A minibinder against a dinitrogenase iron-molybdenum cofactor biosynthesis protein

The starting design is a 65-residue minibinder that lays two helices against its target: PSESERERRRRKAAQTLELIRLVDAQKYFLRKVADSKDPEERKIYKKLYKQVAKRFKEAEAEYNQ

The target is a dinitrogenase iron-molybdenum cofactor biosynthesis protein, or part of one: MKIAITAQGKDLKAPVDFRFGRCPYFVIVDTDSMEFEAYENPAMMAPGGAGIQAAQFVASLGVTHVLTGEVGPNAYPALMAAGIQVITGIQGTVEEVVKAFKEGRLASGMPLESISQENLNTLRERLERMKQELENLIERIKHLEEKK

This is the structural model for those sequences.
Amino acid sequence: MKIAITAQGKDLKAPVDFRFGRCPYFVIVDTDSMEFEAYENPAMMAPGGAGIQAAQFVASLGVTHVLTGEVGPNAYPALMAAGIQVITGIQGTVEEVVKAFKEGRLASGMPLESISQENLNTLRERLERMKQELENLIERIKHLEEKK
Amino acid sequence: PSESERERRRRKAAQTLELIRLVDAQKYFLRKVADSKDPEERKIYKKLYKQVAKRFKEAEAEYNQ
């Protein structure tokens, strides 16, 4: 699979960059072959919307995952829109992070090894509440558009 | 709980978290549509909302299998 790592340089020995939207480089690694390409981030100097622009750029490269230190409020939902999974809190070199990813030591979101039935029920209740909130928001926006 | 039940719970939790994230992303883009004063920005946010909504429907179909 292909993964994108935010990086301060152009190769596997480069330190990861903490930022997603304004990192200087994306290193794209094929985890099966370990072949890689580095791309300058076209959004690095954007006056605004860097997170959305960066997300659209990495999506165009066909990656399944983004590994980075932190993702801003614009970038995360844009990556979700593209069907890209996000792993945050990474440190070290690109090579070290790719190795940890391949070994299954990095995961998106909550650890799931010992989730209880009660914890699963709580997640389901949260989902249903959030779906209702979404329906309410959709209805309010339709109402506002009708008043135009 | 049995090994197959733990795996089922793990799978369901992962699917549920994905659905939660997709709902949150839809809400985020709809709020940007409502708050943006620039018509071109609104078009971008509407497009992103529609993409996330499609992803949600696909993920929800898998969840309900």

The binder's first helix follows a helical stretch of the target from Q117 to I141 and also touches Y76, P77 and M80. Its second helix adds salt bridges to target K131 and E145. Throughout, residues numbered up to 65 are the binder's, and higher numbers are the target's.

Every structure and effect on binding here comes from computation, not experiment. Each design makes replacements in the template, the best design so far.

True or false: F to A at position 29, K to F at 46 and Y to F at 49 together change predicted binding very little. True. Position 29 loses target P77 and A78, and position 46 its salt bridge to E145. F49 settles against I138 and binder Y45 hydrogen-bonds to N74, which may compensate. The template stays.

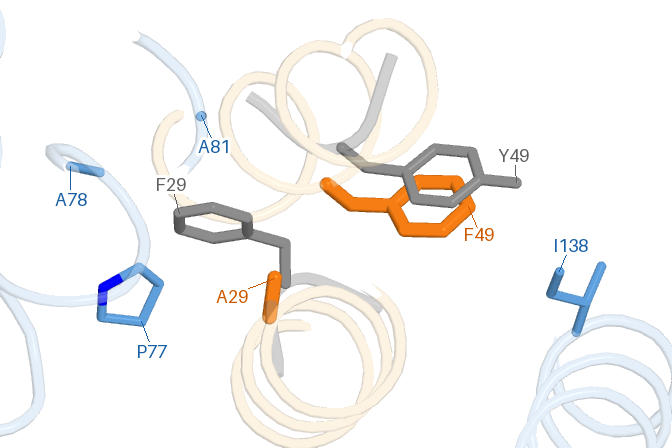
F to A at 29 and Y to F at 49 near target P77, A78 and I138, with old side chains gray, new ones orange and target residues blue. Only one of the repeated predictions is pictured each time, with dashes for its possible hydrogen bonds; the discussion ignores those that don't recur across predictions.

Is the design with K to L at position 27 predicted to bind better, worse or the same as the template? The same, so it is set aside. This first-helix position gives up its salt bridge to target E133 but still touches E133 and L134. Binder R31 takes over the bridge, perhaps covering the loss.

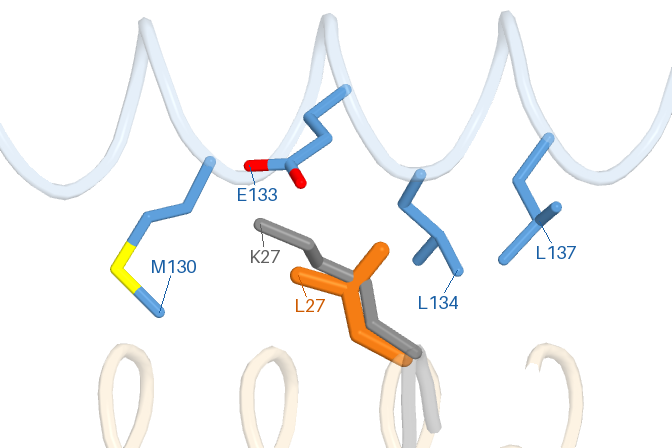
K to L at 27, beside target E133, L134 and L137.

Can a design with R to L at position 9, A to L at 34 and R to H at 55 out-bind the template? No, the prediction is a tie. L9 adds target S116, L34 adds R140, and H55 hydrogen-bonds to the backbone of A81 and G83. These contacts leave the tie unexplained, and nothing is kept.

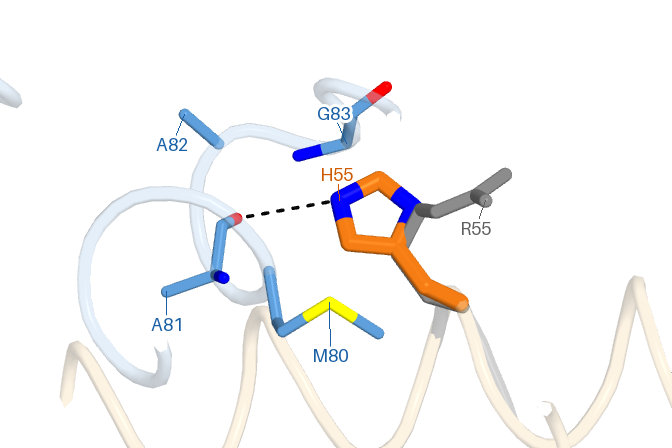
R to H at 55, beside target A81, A82 and G83.

Is modelled binding increased, decreased or unchanged by K to L at position 27 with Y to M at 28? Increased, and this design becomes the template. Y28 touches target P73, N74 and P77, whereas the slimmer methionine keeps only P77, and binder K32 gains a hydrogen bond to N74. R31 again bridges to E133. Since L27 alone ties, M28 probably matters, by itself or in partnership.

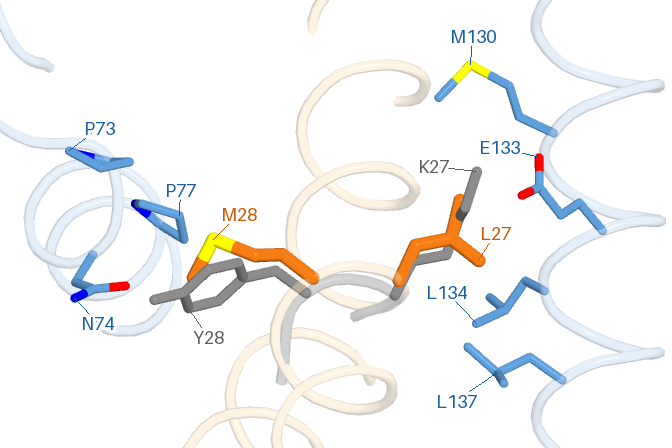
K to L at 27 and Y to M at 28, with target N74, P77, E133 and L134.

How do R to M at position 9 and K to R at 46 affect predicted affinity? It decreases. M9 rests on target S116 and Q117, which the arginine only grazes, and R46 preserves the salt bridge to E145. The contacts offer no clear cause.

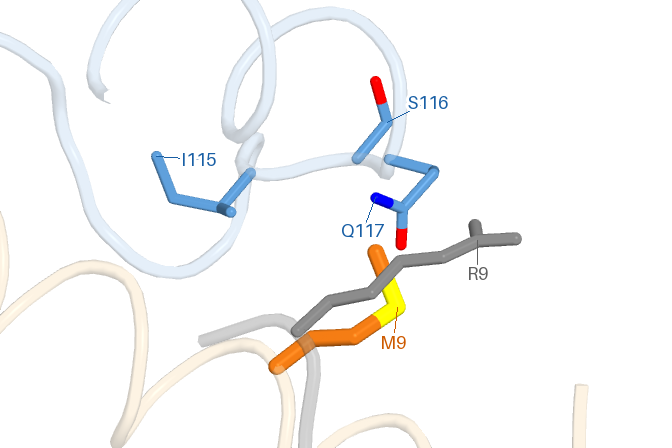
R to M at 9, beside target I115, S116 and Q117.

Is the design with A to S at position 14, E to F at 18 and R to Q at 21 expected to bind worse than the template? No, better, and all three first-helix replacements carry forward. E18 has no lasting contact, but F18 lies against target I84 and Q85. The backbone of S14 hydrogen-bonds to Q85, while Q21 keeps M80, adds Y76 and bonds to the backbone of V86. Together they seem to fasten the helix to a target strand.

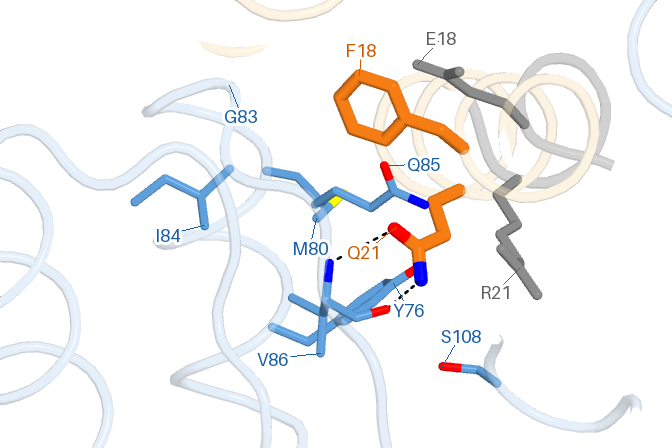
R to Q at 21 and E to F at 18, with target Y76, M80, I84, Q85 and V86.

True or false: L to F at position 19 and Q to R at 26 hardly alter computed binding. False; it deteriorates. These first-helix positions still touch target L127 and L134 respectively, while binder R8 loses a hydrogen bond to Q117. Extra bulk or charge may sit poorly against those leucines.

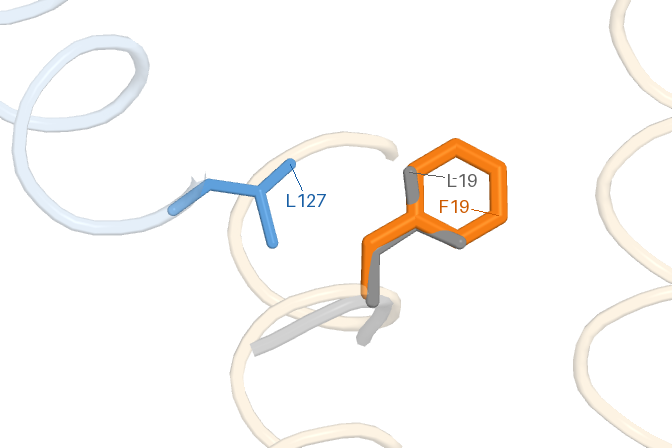
L to F at 19, beside target L127.

Does K to R at position 46 leave predicted binding better, worse or the same? The same, and lysine stays. Either positive side chain links the second helix to target E145. This suggests M9 lies behind the earlier paired decline, although the template has since changed.

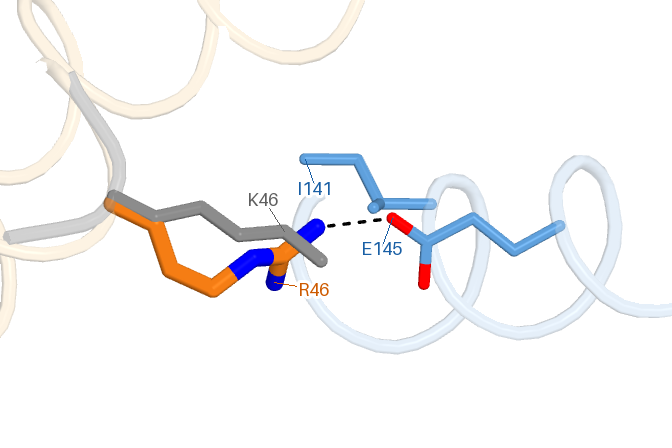
K to R at 46, beside target I141 and E145.

Can a design with K to F at position 12, A to I at 25 and M to V at 28 out-bind the template? No, it is predicted to fall short. F12 adds target R124 and I25 adds Y76 and P77, but V28 loses the methionine's hold on Y76 and P77. That lost reach may matter, as may valine's poorer fit in helices.

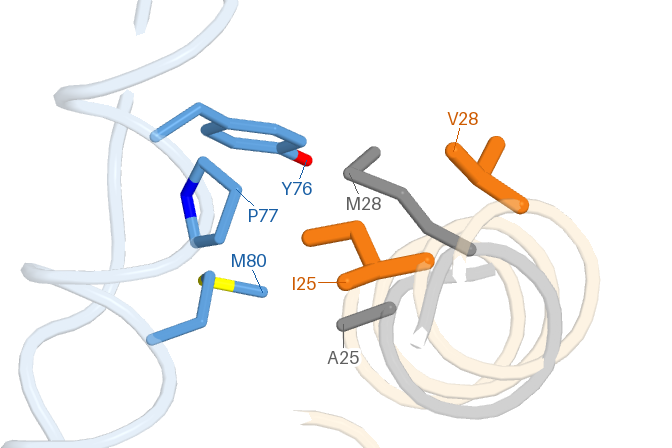
A to I at 25 and M to V at 28, with target Y76, P77 and M80.

Is computed binding increased, decreased or unchanged by R to K at position 9 with V to I at 23? Unchanged, so the template stands. K9 still meets target Q117, and I23 keeps M130 and K131 while losing L134. Both replacements conserve side-chain character, which probably explains the tolerance.

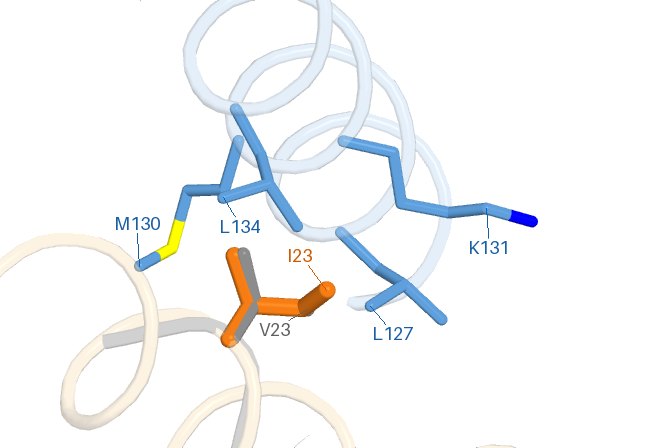
V to I at 23, beside target M130, K131 and L134.

What do F to T at position 18, I to F at 20 and L to V at 27 do to predicted affinity? It drops sharply, and the binder cannot be placed reliably, so its new contacts are unknown. In the template, F18 covers target I84 and Q85, I20 sits among R126, L127 and M130, and L27 meets E133, L134 and L137. Reshaping all three patches may spoil the fit.

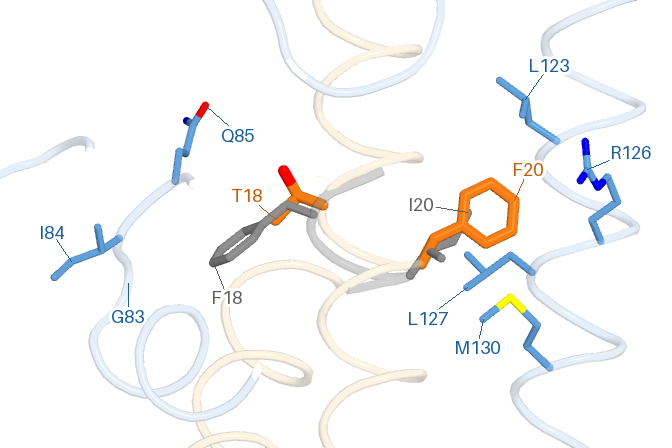
I to F at 20 and F to T at 18, with target I84, Q85, L127 and M130.

Is the design with L to I at position 17, L to N at 19 and D to S at 24 expected to bind worse? Yes, far worse, with no trustworthy bound arrangement. In the template, L17 touches target A107 and L123, L19 touches L127, and D24 touches M130. Polar asparagine facing a leucine is one possible cause among the three.

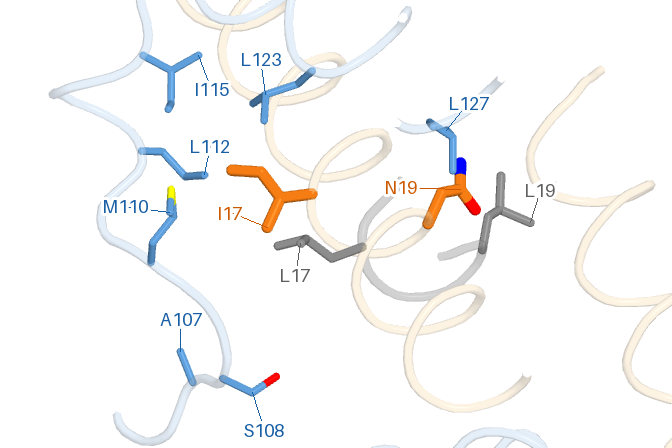
L to I at 17 and L to N at 19, with target A107, L123 and L127.

True or false: R to H at position 55 changes modelled binding very little. False; it improves greatly, giving a new template. On the second helix, arginine simply leans on target G83, whereas histidine touches A82 and G83 and hydrogen-bonds to the backbone of A81 and G83. Binder F18 now reaches G83 too. The compact ring seems to suit the backbone exposed where a target helix ends. The earlier H55 design ties despite the same bonds, so the benefit may need neighbours such as F18, or be masked there by the accompanying replacements.

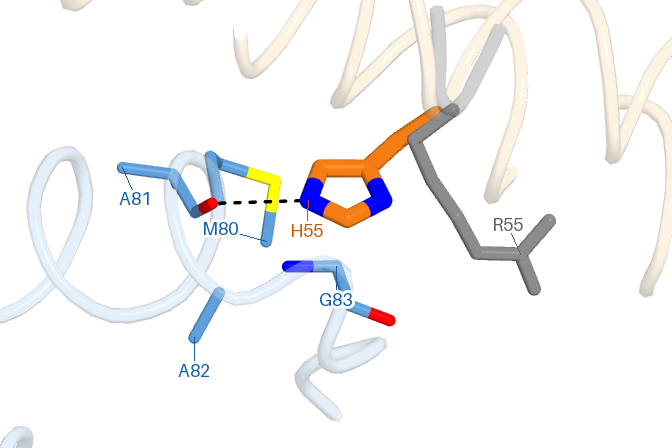
R to H at 55, with target M80, A81, A82 and G83.

With I to Q at position 20, is predicted binding better, worse or the same? The same, and isoleucine stays. Glutamine keeps target R126, L127 and M130 and adds a hydrogen bond to the backbone of L123, which may repay the cost of burying a polar group.

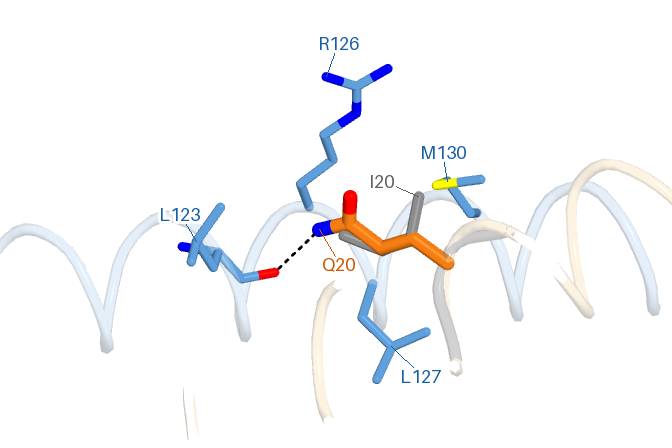
I to Q at 20, among target L123, R126, L127 and M130.

Can a design with E to K at position 5, L to W at 17 and R to M at 31 out-bind the template? No, it is predicted to fall far short. Position 5 loses a faint contact with target Q117, and M31 cannot keep the salt bridge to E133. W17 leaves A107 for S108, G109 and R126, still touching L123. The lost bridge or the ring's bulk may outweigh these additions.

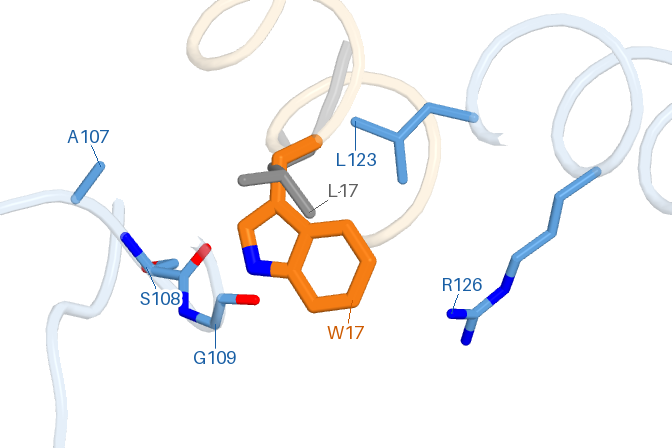
L to W at 17, among target A107, S108, L123 and R126.

Is modelled binding increased, decreased or unchanged by E to Q at position 5, F to M at 18 and L to I at 19? Greatly decreased. Q5 has no stable partner and I19 still meets target L127, but M18 keeps only Q85, releasing G83 and I84. Binder S14 also loses its bond to Q85, so a looser grip on this patch is a likely cause.

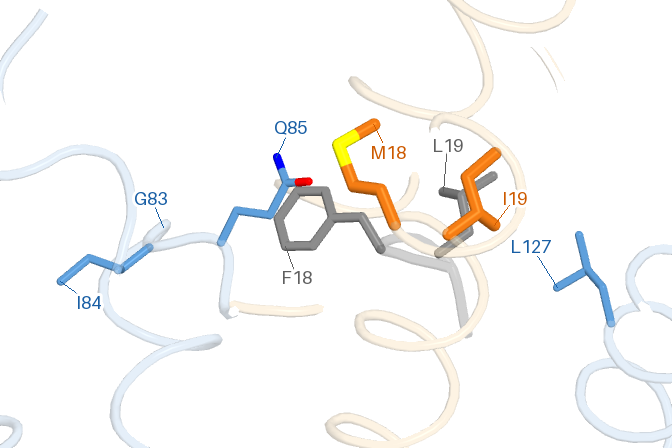
F to M at 18 and L to I at 19, with target G83, I84, Q85 and L127.

How do T to D at position 16, R to H at 31 and V to Y at 33 affect predicted affinity? Not discernibly, and none is kept. D16 trades packing on target L123, R124 and L127 for a salt bridge to R124. H31 touches L137 instead of bridging to E133, and Y33 hydrogen-bonds to E145, which switches its salt bridge from binder K46 to R42. Gains and losses appear to cancel.

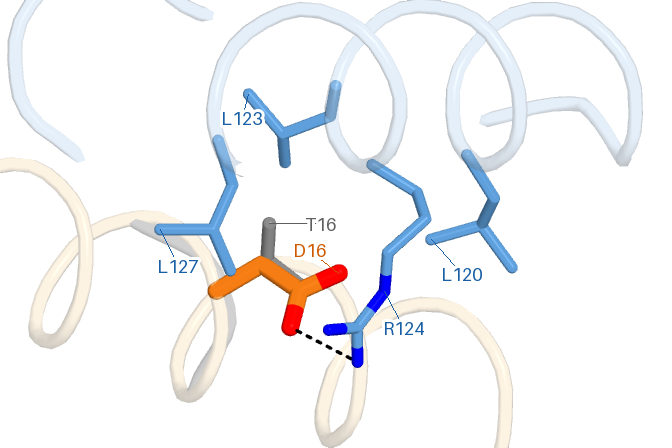
T to D at 16, among target L123, R124 and L127.

Is the design with L to T at position 17, F to R at 18 and E to N at 60 expected to bind worse? Yes, much worse. T17 leaves target A107 and only brushes L123, R18 retains just Q85, and N60 drops the second helix's salt bridge to K131. Any of these losses could contribute.

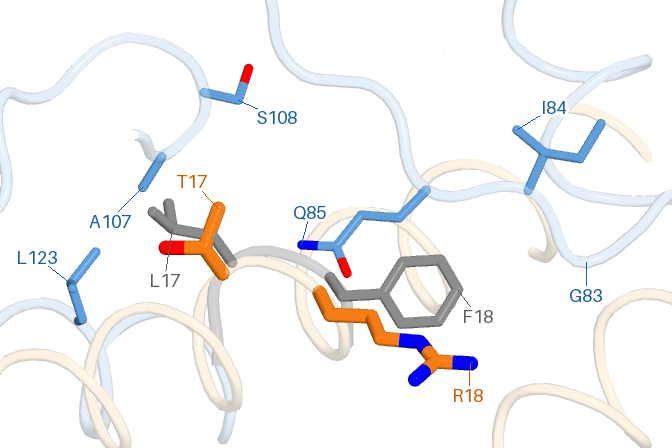
F to R at 18 and L to T at 17, with target I84, Q85, A107 and L123.

True or false: F to M at position 18 alone makes little difference to predicted binding. False; it deteriorates severely. Methionine again touches target Q85 without G83 or I84, and the backbone bond from S14 to Q85 disappears. Being hydrophobic is apparently not enough here: the flat, rigid ring seems to cover the patch and steady the nearby bond.

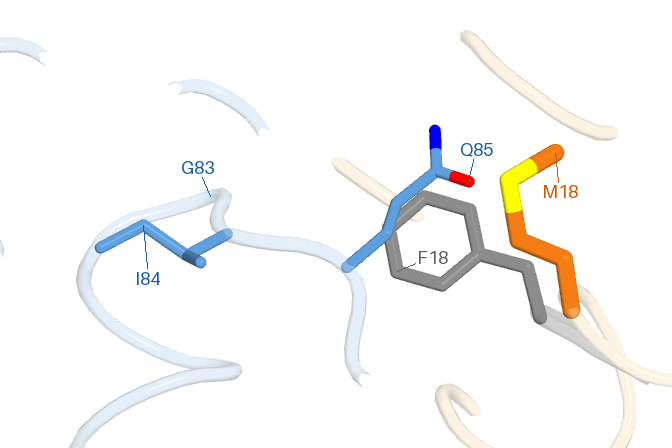
F to M at 18, beside target G83, I84 and Q85.

The best design overall carries S14, F18, Q21, L27, M28 and H55, and is predicted to bind far better than the start: PSESERERRRRKASQTLFLIQLVDAQLMFLRKVADSKDPEERKIYKKLYKQVAKHFKEAEAEYNQ

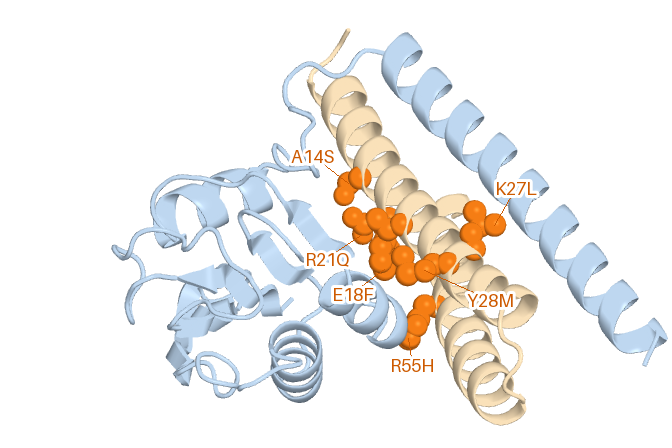
The final complex, with the target pale blue, the binder pale orange and side chains that differ from the start as orange spheres.

What does this target want from a binder? The predictions favor a close hold on target A81 through V86. The clearest evidence is for phenylalanine at binder position 18 and, alongside it, histidine at 55 bonding to the target backbone. Small S14 and hydrogen-bonding Q21 are supported only as part of a group, and L27 and M28 as a hydrophobic pair.

Along the target's long helical stretch, the favored design keeps largely nonpolar side chains at 17, 19, 20, 23 and 30, flanked by salt bridges from R31, K46 and E60. Glutamine at 20, isoleucine at 23 and arginine at 46 are tolerated. The predictions argue against giving up the ring at 18 and, less certainly because those replacements come in groups, against disturbing the leucines at 17 and 19 or shortening M28.